Scientist: The target is a phosphopantetheine attachment site from Pseudonocardiaceae: MPLQELEVSRIWADVIGIPEADADTNFFDLGGNSMLLLELINQLNEKLGIDTDVLMLLEHPTVAKLTSHVNSLDA
The starting binder is a 123-residue nanobody: QVQLVESGGGLVQAGGSLRLSCAASGSISSILLEGWYRQAPGKERELVAAILLYGRINYADSVKGRFTISRDNAKNTVYLQMNSLKPEDTAVYYCNFLIRRYAGGRTYTPDYWGKGTPVTVSS

Predicted complex (target, then binder):
């Protein structure tokens, strides 16, 4: 089953502490930082069973870009 | 290993300026993020400014227009120029580097923190 943006967005929002994470807004513009980035990686990998890392997040720093990138790896 | 040494903190009156420095030494090859955080008494550590991969710079809203982050690649040093300081800027300022490493057949990203440099802005 491909990764859903809503699943990613919920974790993103939860980690930052906001009610909603816009899919096209950069993590750092939503209020993210390096400490929250590491937490985001841990939560994504634990809860969704995927294998993200810091470089991947920095190169695909929105819910939409990360979701699309991870789904492209499974194809 | 990487060691981070902060300097430039101190006591300053409101409206004044300080320049913080963070010198990184050791095996520094793939810096993904370098930045400044601060923690005021009784509050959580918060981002002040960061230089991200490909040179994107991110500032906290509370410091935009007053603080400038910069990097001297030759010295592996990141700076925070703090102008128009306010009493609410009082905090311990920490520098942070995220460095990509490859060892033991795997990639990992340790983050490194300085000890912190206190800044007090008196009214």
């Amino acid at each position: 089953m491909p990764l859903q943006e809503l699943e990613v967005s919920r974790i993103w929002a939860d980690v930052i502490g906001i009610p909603e994470a816009d899919a096209d807004t950069n993590f750092f513009d939503l209020g993210g930082n390096s400490m929250l980035l590491l937490e985001l990686i841990n939560q994504l990998n634990e809860k969704l069973g995927i294998d993200t890392d810091v470089l991947m997040l920095l190169e695909h720093p929105t819910v939409a870009k990360l979701t699309s990138h991870v789904n492209s790896l499974d194809a | 290993q990487v060691q981070l040494v902060e300097s430039g903190g101190g006591l300053v009156q409101a409206g004044g300026s300080l320049r913080l420095s963070c010198a990184a030494s050791g095996s520094i090859s793939s810096i993904l993020l370098e930045g400044w955080y601060r923690q005021a008494p009784g509050k959580e550590r918060e981002l002040v400014a960061a230089i991200l991969l490909y040179g994107r710079i991110n500032y906290a809203d509370s410091v935009k227009g007053r603080f400038t982050i910069s990097r001297d690649n030759a010295k592996n040093t990141v700076y925070l120029q703090m102008n128009s300081l306010k009493p609410e800027d009082t905090a311990v300022y920490y520098c942070n580097f995220l460095i990509r490493r490859y060892a033991g057949g795997r990639t990992y990203t340790p983050d490194y923190w300085g000890k912190g440099t206190p800044v007090t802005v008196s009214s």
How does it sit on the target?

Colleague: The prediction gives it no well-defined position. All structures and outcomes here are computed, not measured, with each effect coming from a comparison of predicted interfaces. Residues are numbered sequentially along each chain, without an antibody scheme. Every substitution is in the binder, and each mutant is compared with the parent, the best design so far.

Scientist: What does L32F/L33I in CDR1 do?

Colleague: The modelled interaction gets much stronger, and this mutant becomes the parent. The nanobody now settles into place, with Phe32 against the target's helical Val54, Leu55 and Leu58, and Ile33 against target Phe28, Ser34 and Leu58. An aromatic ring and a branched side chain plausibly fit this largely hydrophobic surface better than the leucines, though their contributions can't be separated here.

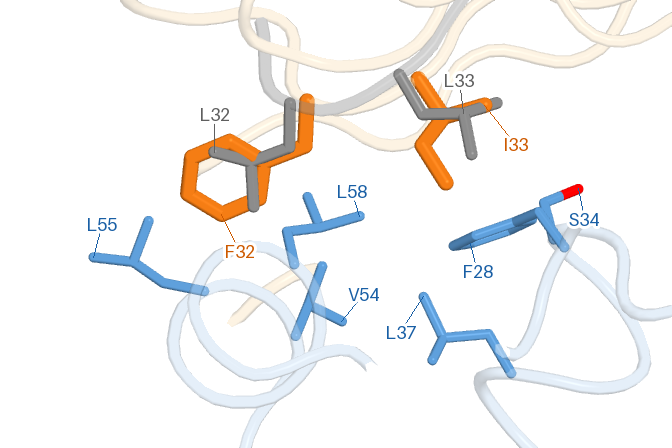
L32F/L33I near target Phe28, Ser34, Leu37, Val54, Leu55 and Leu58, with old side chains gray, new ones orange and target residues blue. These views use one predicted model apiece and draw its polar contacts as dashes; some don't hold up in repeat predictions, and the text doesn't count them.

Scientist: And L52I, in CDR2?

Colleague: It is predicted to stabilize the complex and is carried forward. Both leucine and isoleucine rest against target Phe28, but binder Arg56 now also lies against target Asn26 and Phe28. Moving the branch closer to the backbone may help seat the neighboring loop.

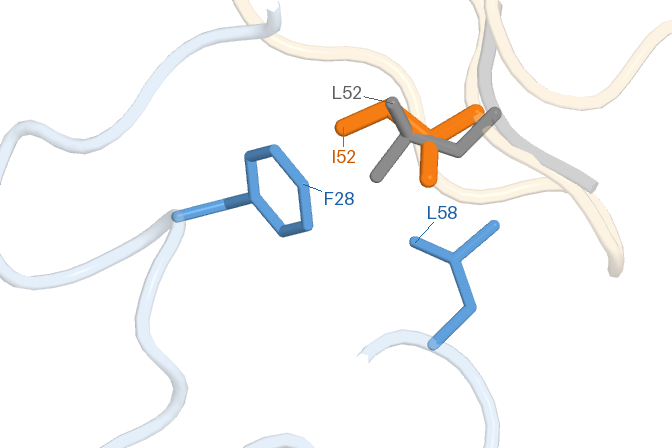
L52I with target Phe28 and Leu58.

Scientist: What about D111G in CDR3?

Colleague: The modelled interaction gets far weaker. Asp111 lies against target Leu38, and with glycine the nanobody has no reliable placement. Removing the side chain gives up that contact and may also make CDR3 too flexible.

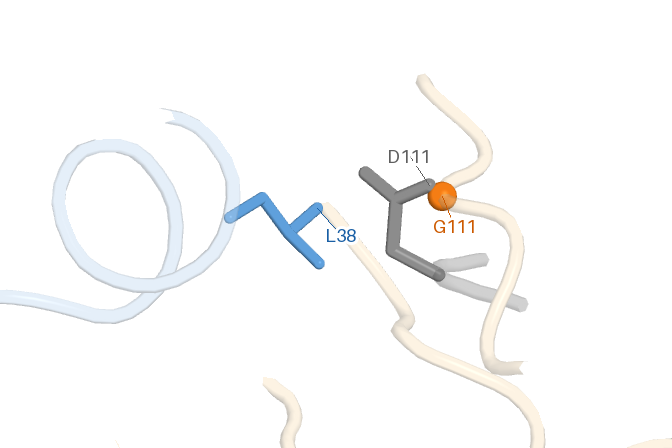
D111G with target Leu38.

Scientist: How does T107S, also in CDR3, compare?

Colleague: The prediction is essentially unchanged, so the parent stays. Neither threonine nor serine keeps in touch with the target, which probably explains why losing a methyl group matters little.

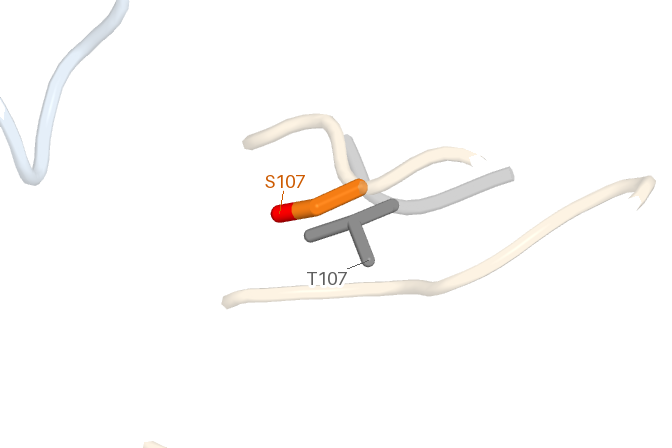
T107S, with no target residue close enough to show.

Scientist: What happens with S30R in CDR1?

Colleague: It is predicted to destabilize the complex. Ser30 has no lasting target contact, and arginine only grazes target Leu55. Binder Leu98 meanwhile trades target Ser34 for Val54. That hints at a shift in seating, but the contacts give no clear cause.

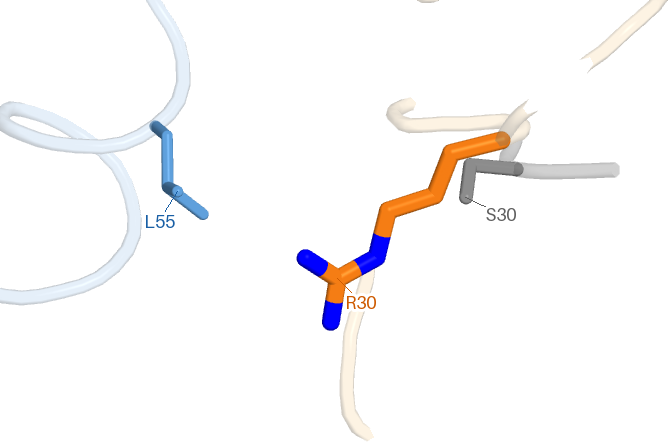
S30R with target Leu55.

Scientist: And Y54V in CDR2?

Colleague: That makes the modelled interaction much weaker. Tyr54 hydrogen-bonds to Glu59 on a target helix, whereas valine is short, has no polar group and makes no consistent contact. Binder Arg56 also slips off target Asn26. Tyrosine's reach and hydroxyl seem to secure this edge of the interface.

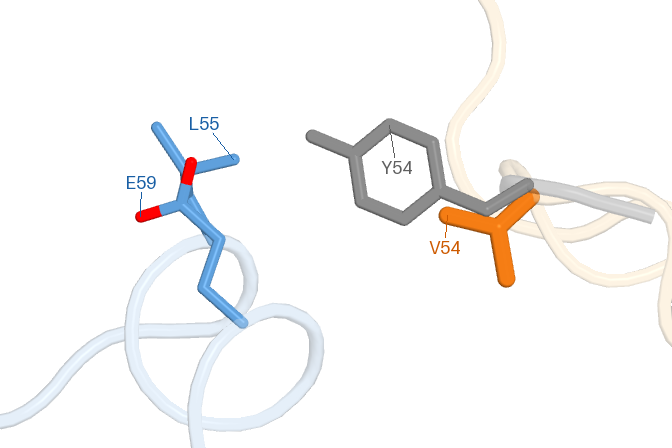
Y54V with target Leu55 and Glu59.

Scientist: What does R56K/L98Q/R100Y give, across CDR2 and CDR3?

Colleague: A large predicted destabilization, with no settled binding position. In the parent, Arg56 lies along target Asn26 and Phe28 and forms a salt bridge with Asp29. Leu98 meets target Ser34 and Leu38, while Arg100 just brushes Leu55. Lysine keeps the charge without arginine's flat guanidinium group, and glutamine makes a hydrophobic contact polar. Either could matter, but no substitution is isolated.

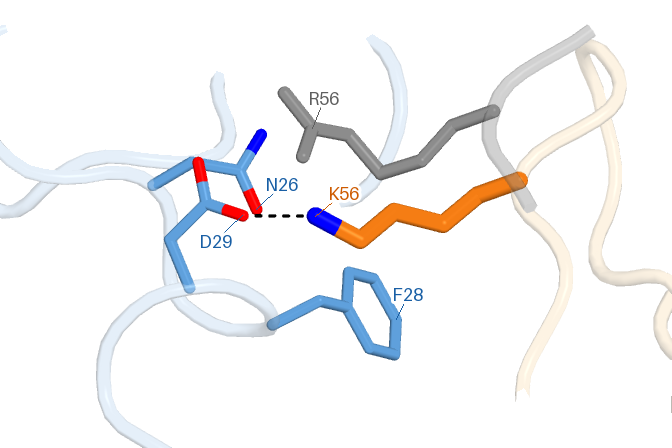
R56K with target Asn26, Phe28 and Asp29.

Scientist: How about F32L/I52L/T107S?

Colleague: The modelled interaction weakens. Leu32 keeps target Val54 and Leu55 but misses Leu58, Leu52 still meets Phe28, and Ser107 skims Asp53. Binder Ile33 exchanges target Phe28 for Leu58, Leu98 gains Val54, and Arg56 leaves Asn26 and Phe28. Undoing L52I probably contributes, given its effect alone, and the smaller residue at 32 may too.

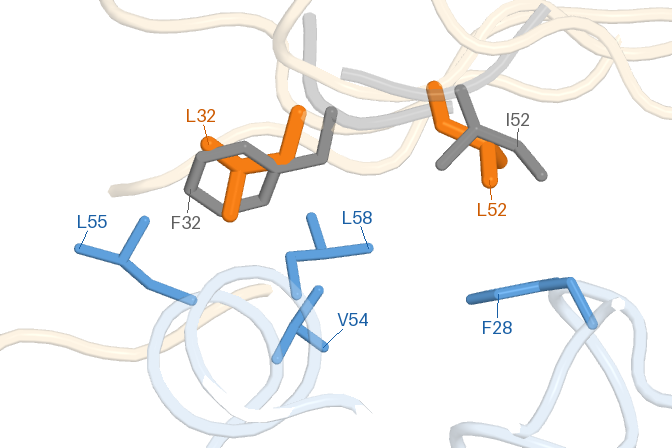
F32L and I52L with target Phe28, Val54, Leu55 and Leu58.

Scientist: And L53E/Y54N/N58S, all in CDR2?

Colleague: The complex is predicted to be strongly destabilized, and the placement becomes uncertain. The parent's Leu53 rests on target Leu58, Tyr54 bonds to Glu59, and Asn58 hydrogen-bonds to the backbone of Gly32 in a target loop. Glutamate brings charge to a hydrophobic contact, and the shorter polar replacements may not reach their partners.

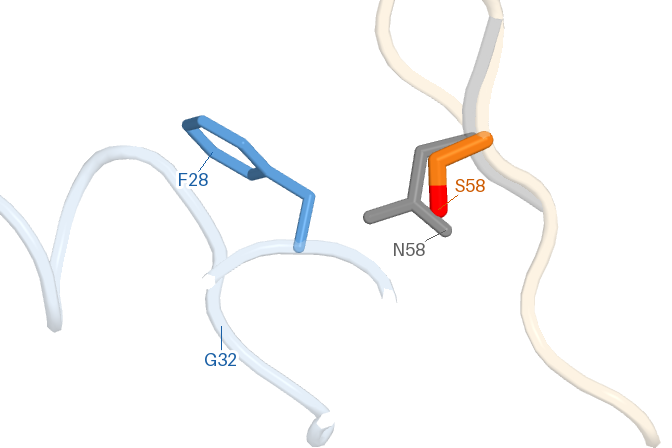
N58S, laid onto the parent's pose, with target Phe28 and Gly32.

Scientist: What does F32M do?

Colleague: The modelled interaction holds about level, and Phe32 stays. Methionine covers the same target Val54, Leu55 and Leu58, suggesting that a flexible hydrophobic chain can replace the ring. Binder Ile33 gains target Leu58, and Arg100 leans on Leu55 and forms a salt bridge with Asp53, without a net benefit.

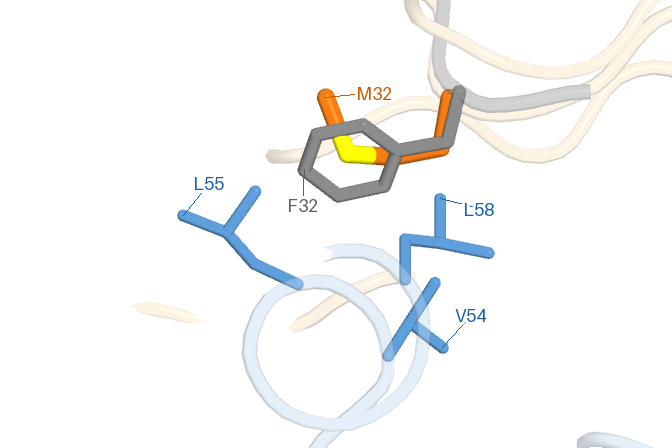
F32M with target Val54, Leu55 and Leu58.

Scientist: What about I33L/R56I?

Colleague: The modelled interaction gets much weaker, and no dependable pose remains. Ile33 normally sits against target Phe28 and Ser34, where leucine would offer a different shape. Isoleucine at 56 cannot form arginine's salt bridge with target Asp29. Either change could be responsible.

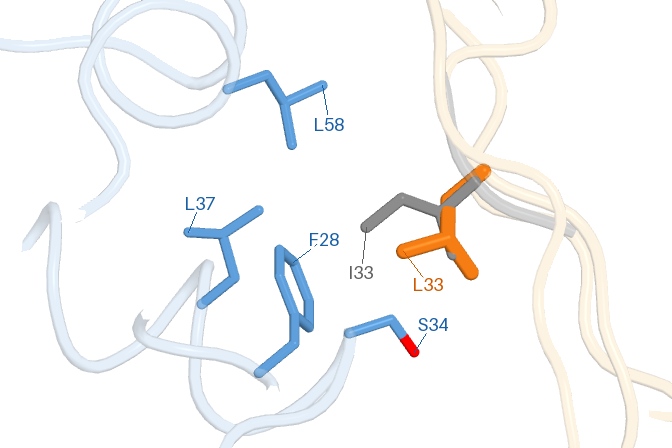
I33L with target Phe28, Ser34, Leu37 and Leu58.

Scientist: How does F32Y/L98M fare?

Colleague: It is predicted to destabilize the complex. Tyr32 retains target Val54, Leu55 and Leu58, Met98 adds Val54 to Ser34 and Leu38, and binder Ile33 gains Leu58. The contacts therefore don't explain the decline. Placing a hydroxyl on a hydrophobic patch may be costly, as may methionine's flexibility at 98.

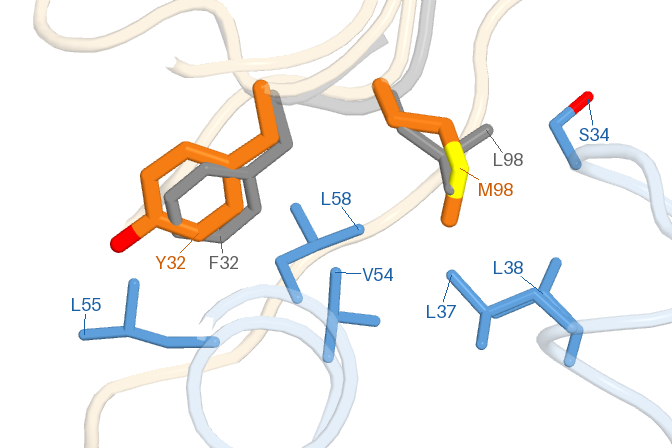
F32Y/L98M with target Ser34, Leu37, Leu38, Val54, Leu55 and Leu58.

Scientist: And Y54N/N58S, with Leu53 left in place?

Colleague: Predicted stability falls sharply, and the nanobody has no clear placement. This pair is thus disruptive even without L53E. It replaces the side chains that bond to target Glu59 and the Gly32 backbone, and being polar is apparently not enough if they are too short.

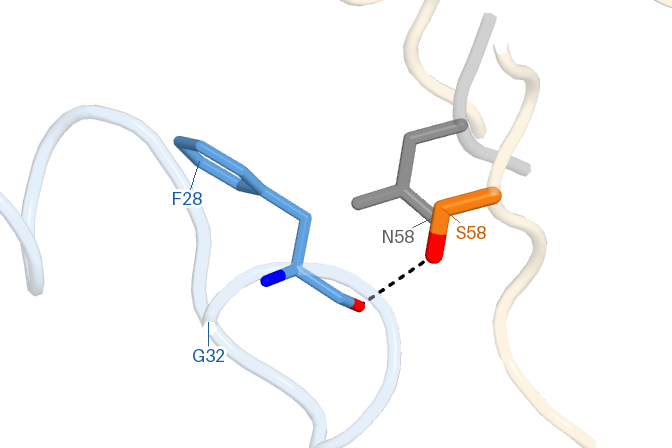
N58S with target Phe28 and Gly32.

Scientist: What comes of S30R/R100E/T107S?

Colleague: The modelled interaction gets stronger, making this the new parent. Arg30 now rests against target Leu55, which Arg100 previously grazed. Glu100 and Ser107 have no persistent target contact, and binder Asn58 loses its bond to the target's Gly32 backbone, bonding to that of Phe28 instead.

Scientist: But isn't S30R unfavorable alone?

Colleague: Yes, and T107S alone is neutral, so context matters. Perhaps replacing Arg100 relieves crowding or charge repulsion near Leu55 and lets Arg30 settle. R100E never appears alone, so the credit belongs to the combination.

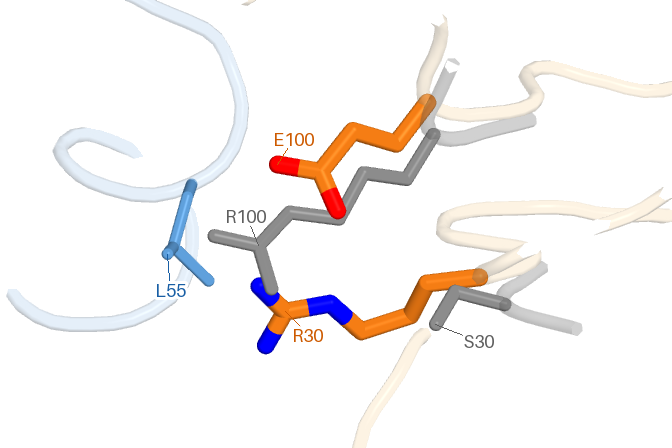
S30R and R100E with target Leu55.

Scientist: From that parent, what does Y54I/N58D do?

Colleague: The modelled interaction gets weaker. Ile54 cannot hydrogen-bond to target Glu59 and only brushes Leu58. Asp58 merely grazes target Phe28, perhaps because it lacks asparagine's donor group for the backbone bond. Binder Arg30, Leu53 and Arg56 also lose target Leu55, Leu58 and Asn26, respectively, suggesting a wider loosening.

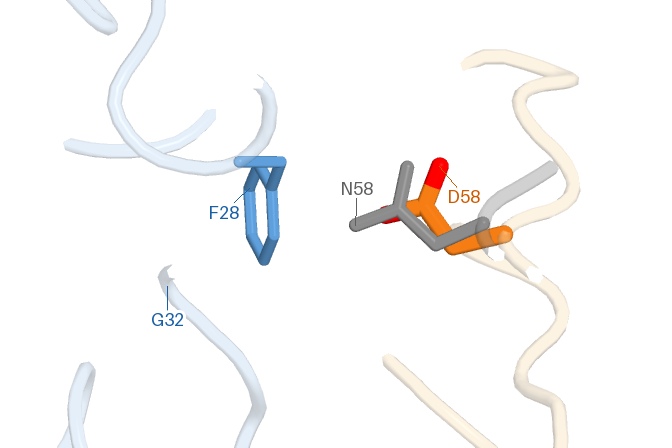
N58D with target Phe28 and Gly32.

Scientist: And Y54K/N96L/T109I, spanning CDR2 and CDR3?

Colleague: It is predicted to destabilize the complex greatly, leaving the pose unresolved. In the parent, Tyr54 bonds to target Glu59, Asn96 bonds to Ser34, and Thr109 lies against Val54. Lysine could in principle pair with Glu59 and isoleucine could suit Val54, but leucine cannot keep the Ser34 bond. Their separate effects are unknown.

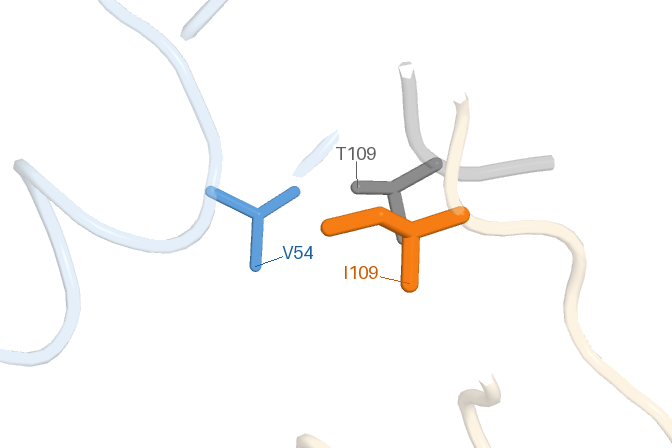
T109I with target Val54.

Scientist: What about A103S in CDR3?

Colleague: The modelled interaction is much the same, and the parent is retained. Neither residue engages the target consistently, so the added hydroxyl probably just faces solvent.

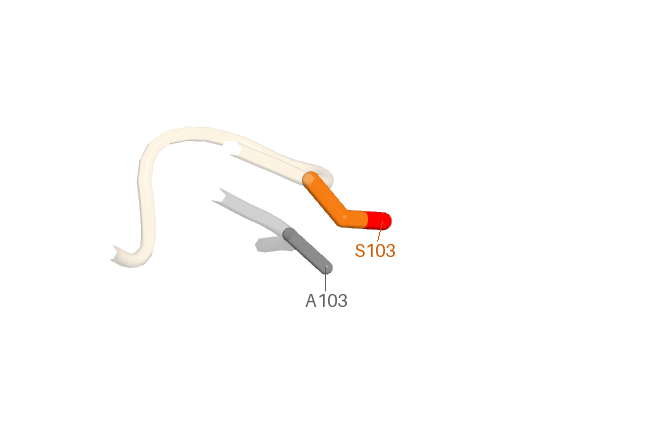
A103S, with no target residue near enough to draw.

Scientist: How does I33G/R56I/N58D compare?

Colleague: The predicted complex is far less stable, with no trustworthy placement. Glycine removes the side chain lying against target Phe28 and Ser34, isoleucine forfeits the Asp29 salt bridge, and aspartate replaces the amide bonded to the Phe28 backbone. All these changes surround target Phe28, so the damage may be shared.

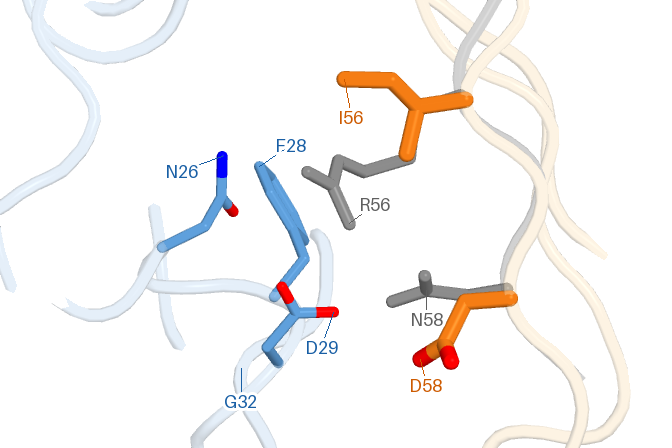
R56I and N58D, laid onto the parent's pose, with target Asn26, Phe28, Asp29 and Gly32.

Scientist: And R56T by itself?

Colleague: The modelled interaction becomes much weaker. Threonine keeps none of arginine's contacts with target Asn26, Phe28 and Asp29, and binder Leu98 gaining target Val54 does not compensate. This isolates position 56, where arginine's length, flat tip and positive charge appear to suit an aromatic ring beside an acid.

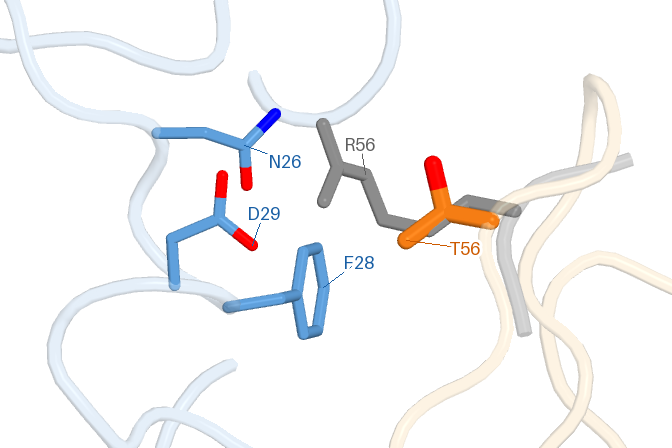
R56T with target Asn26, Phe28 and Asp29.

Scientist: Which design is best overall?

Colleague: The one carrying S30R/L32F/L33I/L52I/R100E/T107S. It has a confidently modelled interface and a much stronger predicted interaction than the start.
Its sequence is: QVQLVESGGGLVQAGGSLRLSCAASGSISRIFIEGWYRQAPGKERELVAAIILYGRINYADSVKGRFTISRDNAKNTVYLQMNSLKPEDTAVYYCNFLIERYAGGRSYTPDYWGKGTPVTVSS

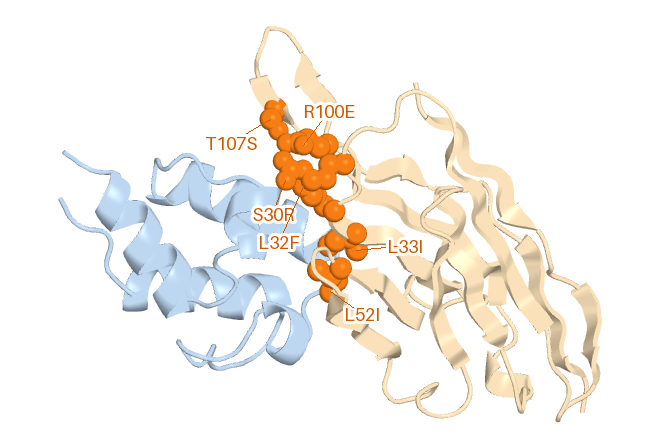
The final complex, with the target pale blue, the binder pale orange and side chains that differ from the start as orange spheres.

Scientist: So what does this target want from a binder?

Colleague: The predictions favor hydrophobic cover for its helices: phenylalanine or methionine at binder position 32 over target Val54, Leu55 and Leu58, and isoleucines at 33 and 52 against Phe28. Binder Leu53, Leu98 and Thr109 extend that cover. The framework contributes too, with Tyr37 hydrogen-bonding to the target's Asn33 to Met35 stretch, Leu47 against Asn33 and Trp113 against Met35, although no mutant probes these.

Around that core, the predictions favor binder Arg56 for target Asp29, Tyr54 for Glu59, and Asp111 beside Leu38, each supported by a single substitution. Binder Asn58 and Asn96 supply hydrogen bonds to the target's Phe28 backbone and Ser34, but are changed only in combinations. Arg30 is favored only alongside Glu100 and Ser107, while positions 103 and 107 tolerate small changes.

The predictions argue against shortening the side chains at 54 and 56, putting glycine at 111 and, less certainly, adding polar groups to the hydrophobic contacts. Extra contacts alone don't guarantee a stronger modelled interaction.